Substitutions in a minibinder against YbeY

The target is the rRNA maturation RNase YbeY from the Parcubacteria group.

Target sequence: MSVGRRQAAKKNEQRTRKFEKLAQEILRMRGRRRTHVHVFLVGNQMLRDMKRKFLKKDARVVDVLAFEEPKNFPHPEEKEKCIGELYLNAAVVRKEPQHAVSLFIHGLLHLLGYRHGRPGDARVMTRQEGRLARTVFASRRMRPVIRAITER

Starting binder: MKKKDDDDDSDLTYTAEEVKEYFRKKKEAIEKFKKENPEFAKENEDYFELRLKYIDAFKKMLDEGNTEGAEFVSKFLPI

This is the structural model for those sequences.
């Protein structure tokens, strides 16, 4: 493996961990103690393939996928319960990092169940996403994490 | 087009194999717990079996052309 490839792999891990740290701060803020989310930065092709296989219809969003952990599964081996995984478009993270944070918030709300429990959920989801985004971007605890994601 | 020294583009992604490895490690942790706690495992056998099947199905759907895993996993997907 070339030096350039090892450096890129380290940067990928740094960005992934920053999103997971941001998730942990948001989960703490919302009272979800002893939970965690795993984040993957993946290519556009992988996202399209997963969307095609799992959704089986044309969904307009191919930049983030969220897979909620099934609620009935026991997790006695975990100190913190995994509530699911987020798959983010790596190109969006690189080219549009502020938009990537918004996509991440959108995906995290899916893992928290917002879309599934509410009538008229497109409008509710948009309002909740906006509220969460404003709180996250204004947070003194989260600002350094967001800056680390968005500045390079 | 040749690769430039901006290596962030091509190497910022997880591969399907790396995602499968994450799930393989989850399976290992579950199996270790079951071996170390056999009475708990017996009392919750159906739930552990379902969880392990879900992880296996998720891993299989990451293979090109595999649809069986995706069908099982989509029973748990949001509408």
């Amino acid at each position: 493996m070339s030096v350039g490839r090892r450096q890129a792999a380290k940067k990928n891990e740094q960005r992934t961990r920053k999103f997971e740290k941001l998730a942990q701060e948001i989960l703490r803020m919302r009272g979800r103690r002893r939970t965690h989310v795993h984040v993957f930065l993946v290519g556009n092709q992988m996202l399209r393939d997963m969307k095609r296989k799992f959704l089986k219809k044309d969904a307009r969003v191919v930049d983030v996928l969220a897979f909620e952990e099934p609620k009935n599964f026991p997790h006695p081996e975990e100190k913190e319960k995994c509530i699911g995984e987020l798959y983010l478009n790596a190109a969006v993270v690189r080219k549009e990092p502020q938009h990537a944070v918004s996509l991440f918030i959108h995906g995290l709300l899916h893992l928290l169940g917002y879309r599934h429990g509410r009538p008229g959920d497109a409008r509710v989801m948009t309002r909740q996403e906006g509220r969460l985004a404003r709180t996250v971007f204004a947070s003194r605890r989260m600002r350094p994490v967001i800056r680390a994601i968005t500045e390079r | 087009m040749k690769k430039k020294d901006d290596d962030d583009d091509s190497d910022l992604t997880y591969t399907a194999e790396e995602v499968k490895e994450y799930f393989r490690k989850k399976k290992e942790a579950i199996e270790k717990f079951k071996k170390e706690n056999p009475e708990f495992a017996k009392e919750n056998e159906d739930y552990f079996e379902l969880r392990l099947k879900y992880i296996d199905a998720f891993k299989k759907m990451l293979d090109e052309g595999n649809t069986e895993g995706a069908e099982f996993v989509s029973k748990f997907l949001p509408i």

Every structure and binding outcome here is a computed prediction, not a measurement.

The first variant makes I30V, L62F, F76L and L77Y in the binder. Ile30 in helix 2 grazes target Glu77, and Leu62 in helix 3 rests on target Met50. Near the C-terminus, Phe76 covers target Pro70 and Phe73, and Leu77 meets target Phe54 and Phe67. The prediction suggests much poorer binding. The binder shifts: Phe62 gains contacts, but Leu76 has no stable partner and Tyr77 moves to target Glu68. Losing the C-terminal hydrophobic packing probably outweighs the gain.

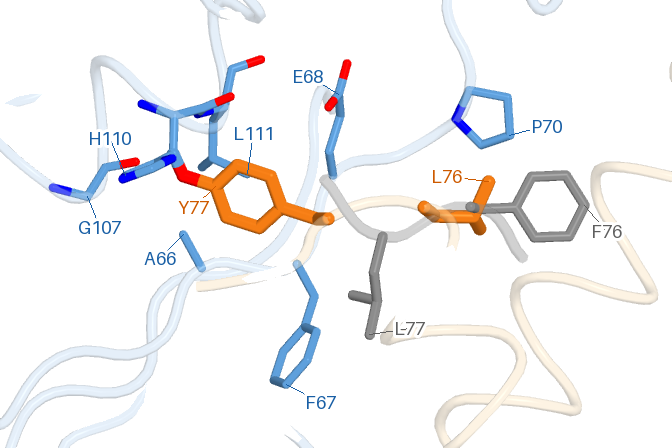
L77Y and F76L near target Phe67, Glu68 and Pro70, with old side chains gray, new ones orange and target residues blue. Each close-up shows one of several predicted models, with close polar atoms joined by dashes; the description keeps to bonds found in a majority of the models.

Back on the starting design, the next substitutions are Y22F, L62W, D63S and F76M. Binder Tyr22 lies against target His38 and Phe40 and hydrogen-bonds to target Glu85, while Asp63 has a backbone hydrogen bond with target Lys53; Leu62 and Phe76 sit as before. With these changes, predicted binding drops sharply. No reliable complex emerges, so contacts cannot tell us why.

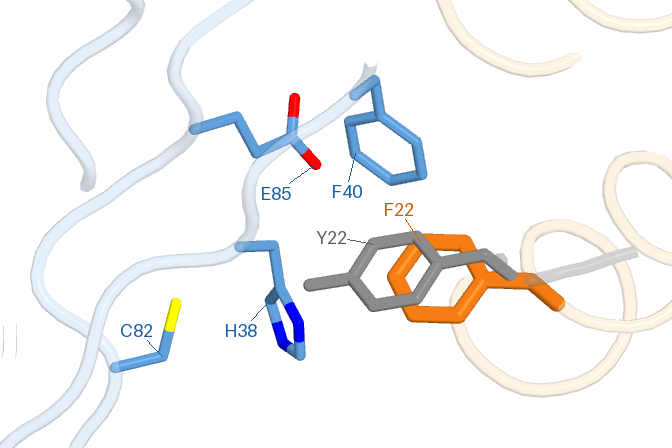
Y22F with target His38, Phe40 and Glu85.

Consider D9N, E64D, A70L and F76H. Binder Asp9 in helix 1 forms a salt bridge with target Arg94, Ala70 touches target Lys53, Glu64 just reaches that lysine, and Phe76 covers target Pro70 and Phe73. Predicted affinity is greatly lowered. In a shifted pose, Asn9 only brushes the arginine and the other new residues make no lasting contact. Giving up both a charge pair and aromatic packing is a plausible cause.

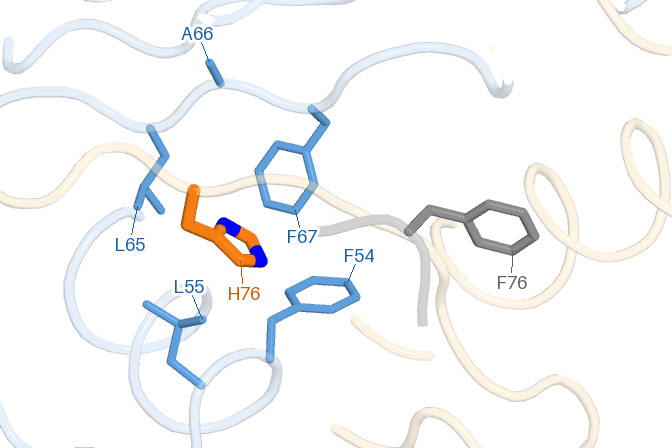
F76H near target Phe54, Leu65 and Phe67, with the old binder laid onto the new pose.

The next variant carries L12F, T13V, A29E and L77V. Binder Leu12 contacts target Asn12 and Arg94, Thr13 lies on target Val42 and Gly43, Ala29 grazes target Glu77, and Leu77 meets target Phe54 and Phe67. Its computed binding is judged far worse than that of the start. Without a trustworthy pose, the loss goes unexplained.

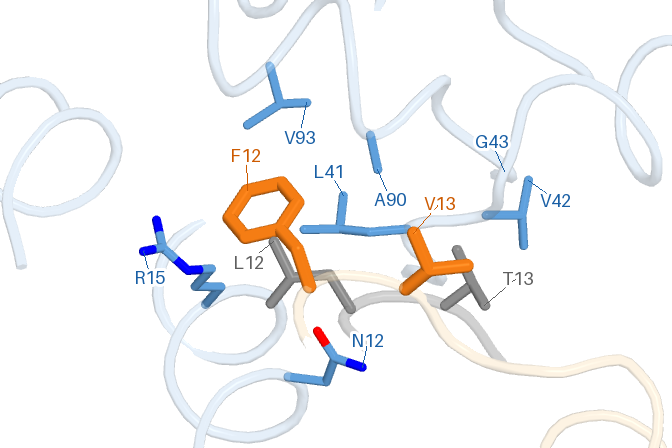
L12F and T13V with target Asn12, Arg15 and Val42.

R51H and Y54I both fall in binder helix 3, facing a target loop. Arg51 lies on that loop's Phe73, hydrogen-bonds to its Pro74 backbone and His75, and pairs with its Glu77 and Glu78. Tyr54 touches target Pro70 and Phe73. The pair seems to hurt predicted binding badly. The binder cannot be placed with confidence, though a short, mostly neutral histidine would hardly reproduce the arginine's network, and isoleucine offers no ring.

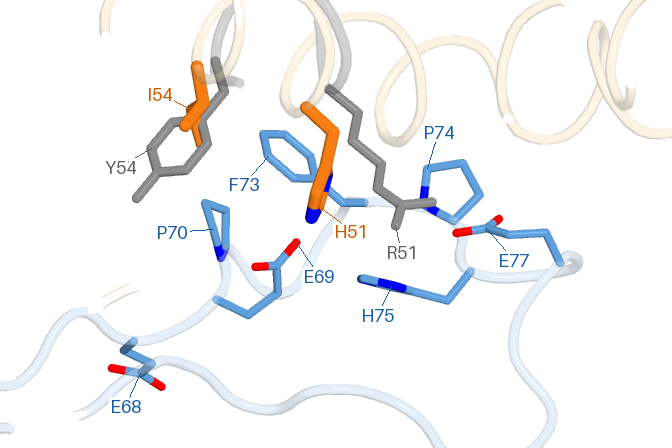
R51H and Y54I laid onto the earlier pose, near target Pro70, Phe73, His75 and Glu77.

Next come F33Y and P78V. Binder Phe33 in helix 2 rests on target Pro76 and Glu77, while Pro78 in the tail has no consistent partner. Carrying both, the binder is expected to attach more firmly, and this becomes the best design so far. Tyr33 keeps the same neighbors. Val78 pairs backbone to backbone with target Ala66 and settles against target Glu68, His110, Leu111 and Arg115. Unlike proline, valine has a backbone NH and favors extended conformations, which may let the tail join the target's strand.

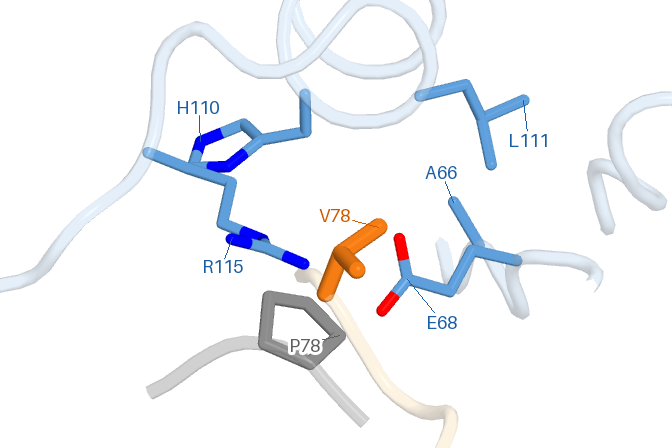
P78V with target Ala66, His110 and Leu111, with the old binder laid onto the new pose.

Y14L and E18Y are made on this new background. Binder Tyr14, in the loop before helix 2, contacts target Asn12, Thr16 and Phe40 and pairs with the backbone of target Leu41; Glu18 is unengaged. The calculation suggests much poorer binding. The pose moves, with Tyr18 taking over target Phe40 and Leu14 displaced to target Met1 and Ala9. The ring at position 14 may help keep this loop in register.

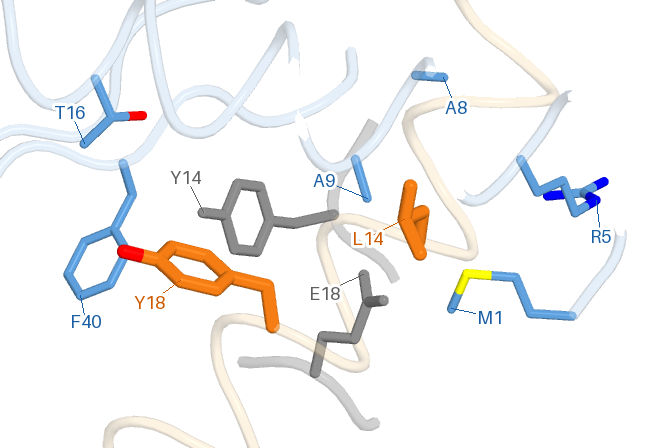
Y14L and E18Y with target Met1, Ala9 and Phe40, with the old binder laid onto the new pose.

Another variant combines E18Q, L50Y, V78D and I79Y. Binder Glu18 is free and Leu50 touches target Phe73. Val78 and Ile79 both pair with the backbone of target Ala66, and Ile79 also nestles among target Val64, Leu65, His106 and His110. If you make these substitutions, predicted binding goes down. Gln18 grazes target Asn12 and Tyr50 adds target Pro70, but Asp78 sits near the like charge of target Glu68, and Tyr79 loses the strand pairing. Repulsion and excess bulk probably loosen the tail.

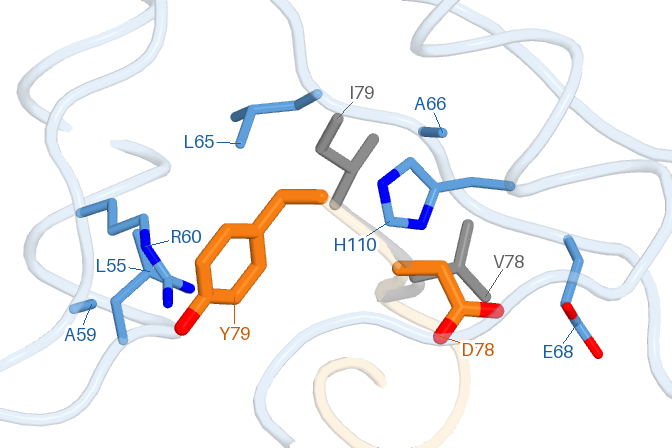
I79Y and V78D with target Leu55, Ala66, Glu68 and His110.

Consider D9A and L77P. Binder Asp9 pairs with target Arg94, and Leu77 now lies against target Phe54, Leu65 and Phe67. Relative to the best design so far, modelled affinity is much lower. There is no dependable pose to inspect, but alanine cannot form the salt bridge, and proline could distort the tail just before it meets the target strand.

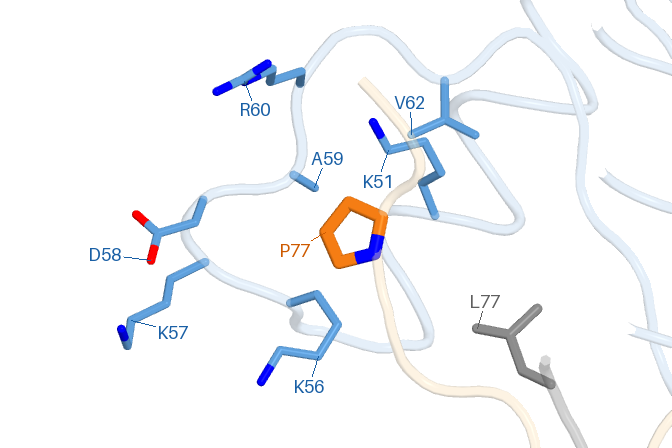
L77P laid onto the earlier pose, with target Lys51, Lys56 and Arg60.

The L12D, Y33F variant alters binder Leu12, which contacts target Lys11, Asn12 and Arg94, and reverts Tyr33, which rests on target Pro76 and Glu77. Its predicted binding is judged about equivalent, and it is not kept. Asp12 finds a salt bridge with target Arg15, and Phe33 packs as the tyrosine does. Unless the two effects cancel, the hydroxyl matters little, pointing to P78V as the likelier source of the earlier gain.

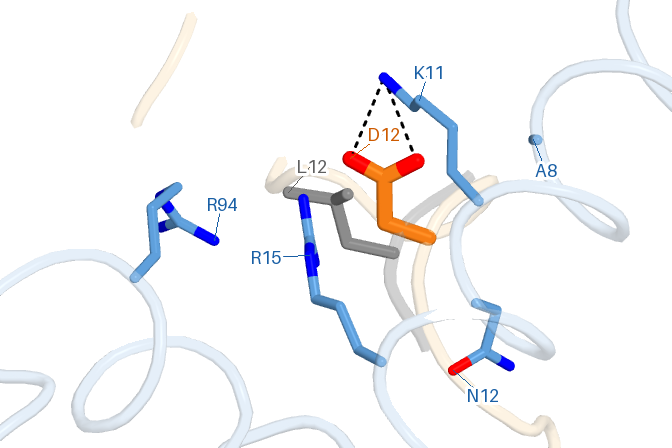
L12D with target Lys11, Asn12, Arg15 and Arg94.

Now take V19L, N44R, F48L and S74T. Binder Val19 sits among target Phe40, Met46 and Tyr87, while Asn44, Phe48 and Ser74 touch target Pro74, Pro76 and Phe54, respectively. In the model, the set seems to hurt binding greatly. Leu19 keeps its partners, but the other three disengage, so the damage more likely lies with them.

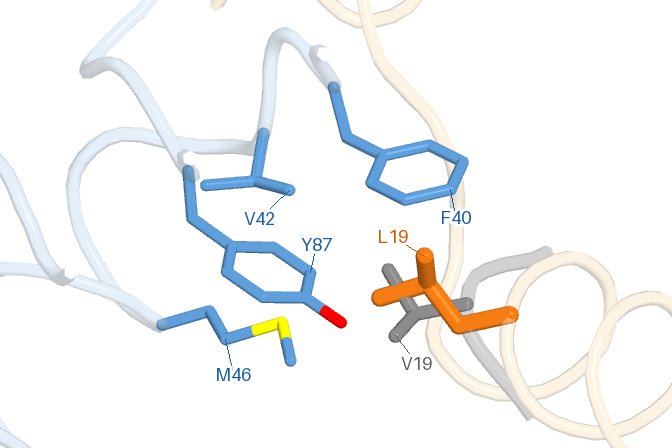
V19L with target Phe40, Met46 and Tyr87.

Y47V, R51Y, F58K and V73I follow. Binder Tyr47 and Arg51 hold the target loop around Phe73, Phe58 meets target Met50, Phe67 and Tyr87, and Val73 touches target Phe54 and Phe67. The binder is predicted to attach about as firmly, so the best design so far stands. Val47 and Ile73 retain some packing, Tyr51 lies along the loop and hydrogen-bonds to target Glu69, and Lys58 pairs with target Glu85. These interactions apparently offset the losses, so arginine is not the only workable residue at 51.

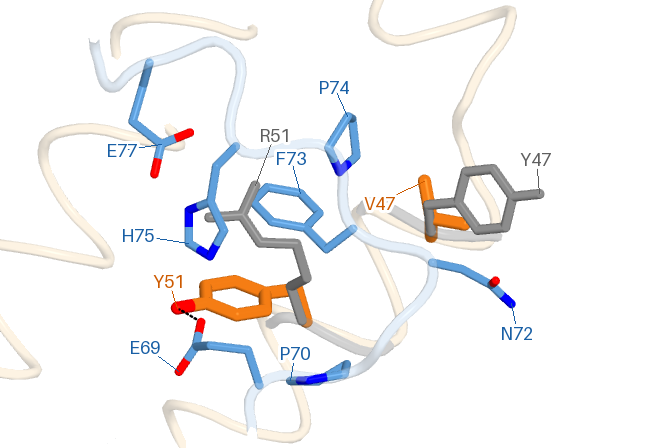
R51Y and Y47V with target Glu69, Phe73 and His75.

With D5N and Y22F, the affected binder residues are Asp5, which has no regular partner, and Tyr22, which hydrogen-bonds to target Glu85. The prediction suggests essentially unchanged binding, and neither is carried forward. Asn5 stays free. Phe22 keeps target His38 and Phe40, while binder Tyr54 picks up a hydrogen bond to the glutamate, perhaps covering for the missing hydroxyl.

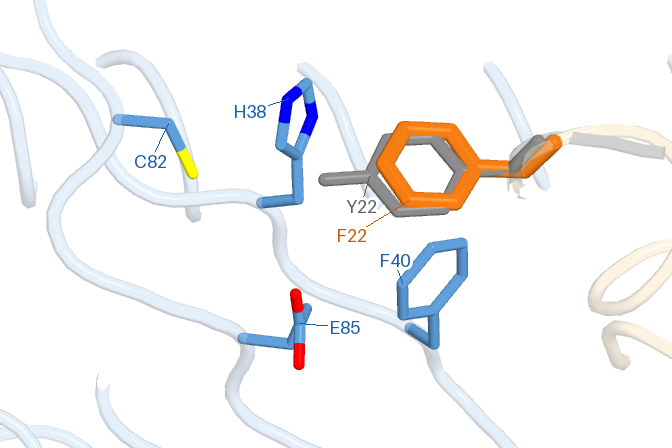
Y22F with target His38, Phe40, Cys82 and Glu85.

Next are T13S and Y47Q. Binder Thr13 touches target Val42 and Ala90, and Tyr47 lies on target Phe73 and Pro74. If you make both, predicted binding stays roughly put, and the variant is set aside. Ser13 keeps the valine contact and makes a backbone hydrogen bond with target Asn12. Gln47 retains both neighbors, suggesting that this position needs no ring.

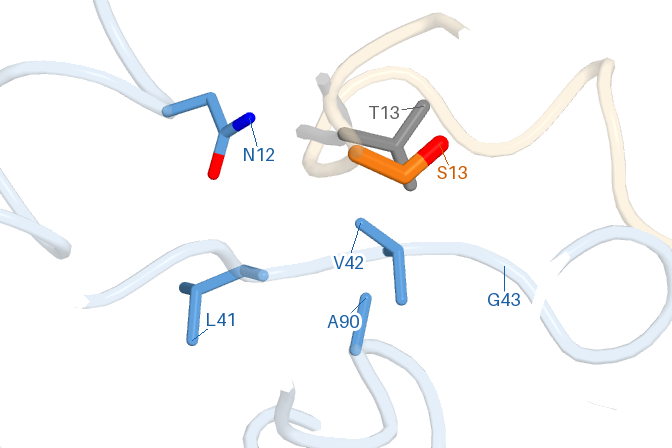
T13S with target Asn12, Val42 and Ala90.

Consider V19I, Y47E, M61F and V73L. Binder Met61, at the end of helix 3, contacts target Met50, Lys53 and Phe54. Val19 occupies the patch at target Phe40, Tyr47 lies on target Phe73 and Pro74, and Val73 meets target Phe54 and Phe67. Predicted affinity is raised, and all four enter the best design so far. Phe61 keeps the methionine's partners and also reaches target Phe67. Ile19 holds the same patch, Glu47 keeps target Phe73, and Leu73 keeps target Phe54. Fuller hydrophobic packing is a reasonable explanation, though no single substitution can be credited.

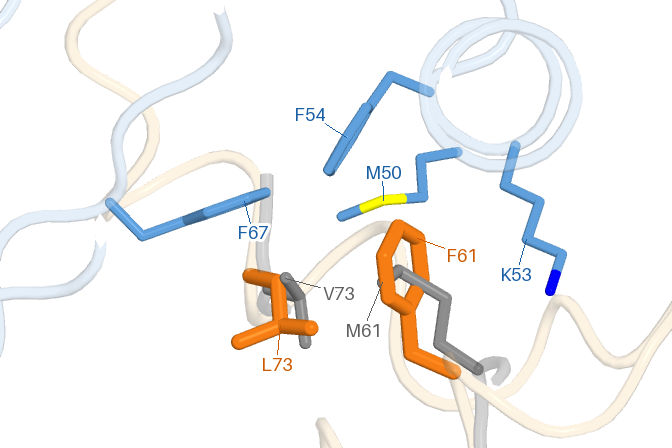
M61F and V73L with target Met50, Lys53, Phe54 and Phe67.

The I19K, K26R variant changes binder helix 2, where Ile19 sits among target Phe40, Met46 and Tyr87, and Lys26 bridges target Glu69 and Glu78. Its computed binding is judged far worse. Lys19 leaves the patch, Arg26 keeps only target Glu69, and in the shifted pose binder Tyr14 loses its backbone pairing. The cost of placing a charge on a hydrophobic surface is the likeliest reason.

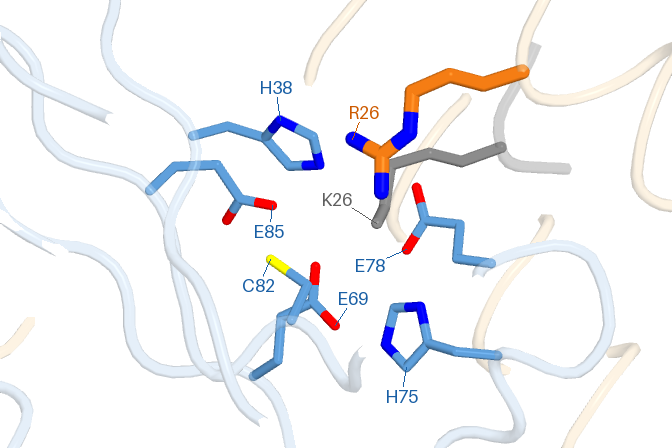
K26R with target Glu69, Glu78 and Glu85.

F61K and L77M replace two binder residues that share target Phe54 and Phe67, with Phe61 also contacting target Met50 and Lys53. Together they seem to hurt modelled binding severely. Met77 keeps both rings and adds target Leu55 and Leu65, whereas Lys61 loses target Met50 and Phe67. That makes the lysine the stronger suspect, since it thins the hydrophobic cluster and brings a positive charge beside target Lys53.

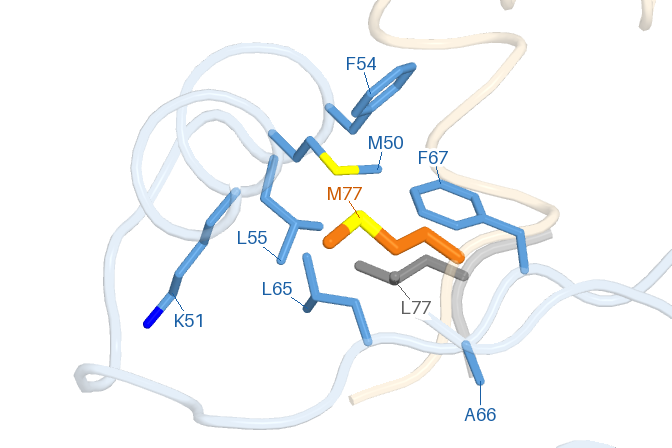
L77M with target Phe54, Leu55, Leu65 and Phe67.

D9W and L12N lie in binder helix 1, where Asp9 pairs with target Arg94 and Leu12 now leans on target Arg15. Carrying them, the binder is expected to attach with similar firmness, and they are not retained. Trp9 spreads over target Arg15, Val93 and Arg94, and binder Asn12 touches target Asn12 and Arg15. Packing may compensate for the lost salt bridge.

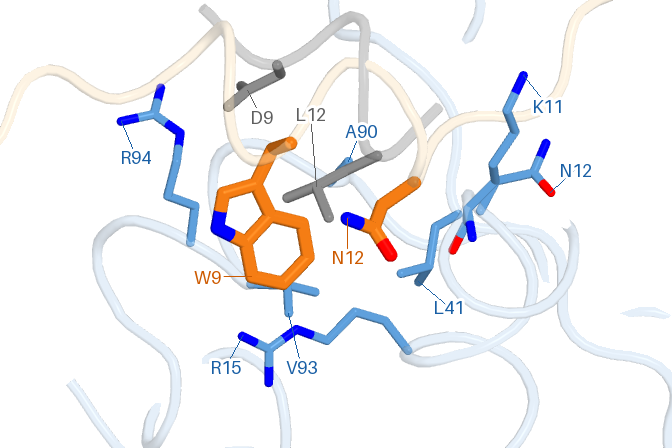
L12N and D9W with target Asn12, Arg15, Val93 and Arg94.

Then come D11E and T15N. Binder Asp11 rests on target Ala8, and Thr15 in the adjoining loop just reaches target Met46. The calculation suggests poorer binding. Glu11 gains a salt bridge with target Arg5 and Asn15 grazes target Leu41, but binder Thr13 and Tyr14 lose their contacts with target Asn12. The new charge pair may come at the expense of a well-seated loop.

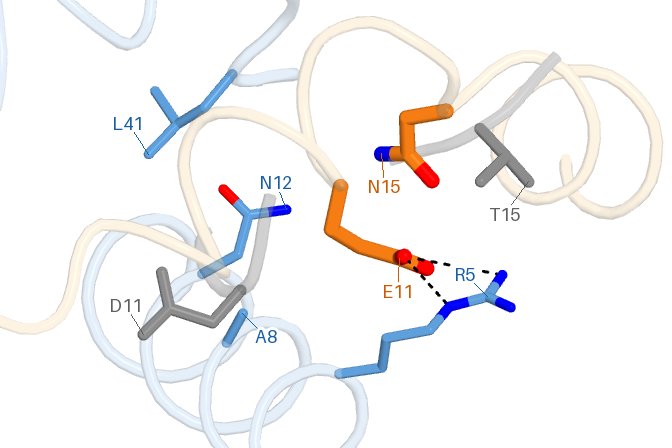
D11E and T15N with target Arg5, Ala8 and Leu41, with the old binder laid onto the new pose.

The best design overall carries V19I, F33Y, Y47E, M61F, V73L and P78V, and is predicted to bind far better than the start.

Final binder: MKKKDDDDDSDLTYTAEEIKEYFRKKKEAIEKYKKENPEFAKENEDEFELRLKYIDAFKKFLDEGNTEGAEFLSKFLVI

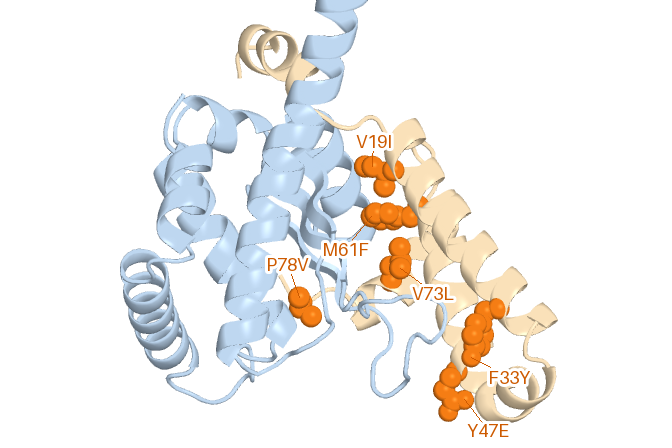
The final complex, with the target pale blue, the binder pale orange and side chains that differ from the start as orange spheres.

The predictions favor a binder whose tail pairs with the target strand at Ala66, using branched hydrophobic residues such as Val78 and Ile79. They also favor hydrophobic coverage of two patches: binder Phe61, Leu73 and Leu77 around target Met50, Phe54 and Phe67, and an aliphatic residue at binder position 19 against target Phe40, Met46 and Tyr87, flanked by rings at binder positions 14 and 22. The target loop from Glu69 to Glu78 appears to suit aromatic packing from binder Phe48, Tyr54 and Phe76, a positive charge from binder Lys26, and a long hydrogen-bonding side chain at binder position 51.

Binder positions 9, 12 and 47 accept quite different side chains in some combinations. The changes to avoid are charges at 19, 61 or 78, proline at 77 or 78, tyrosine at 77 or 79, and smaller side chains at 14, 48 or 76. Each of these preferences is inferred from variants that change several residues at once.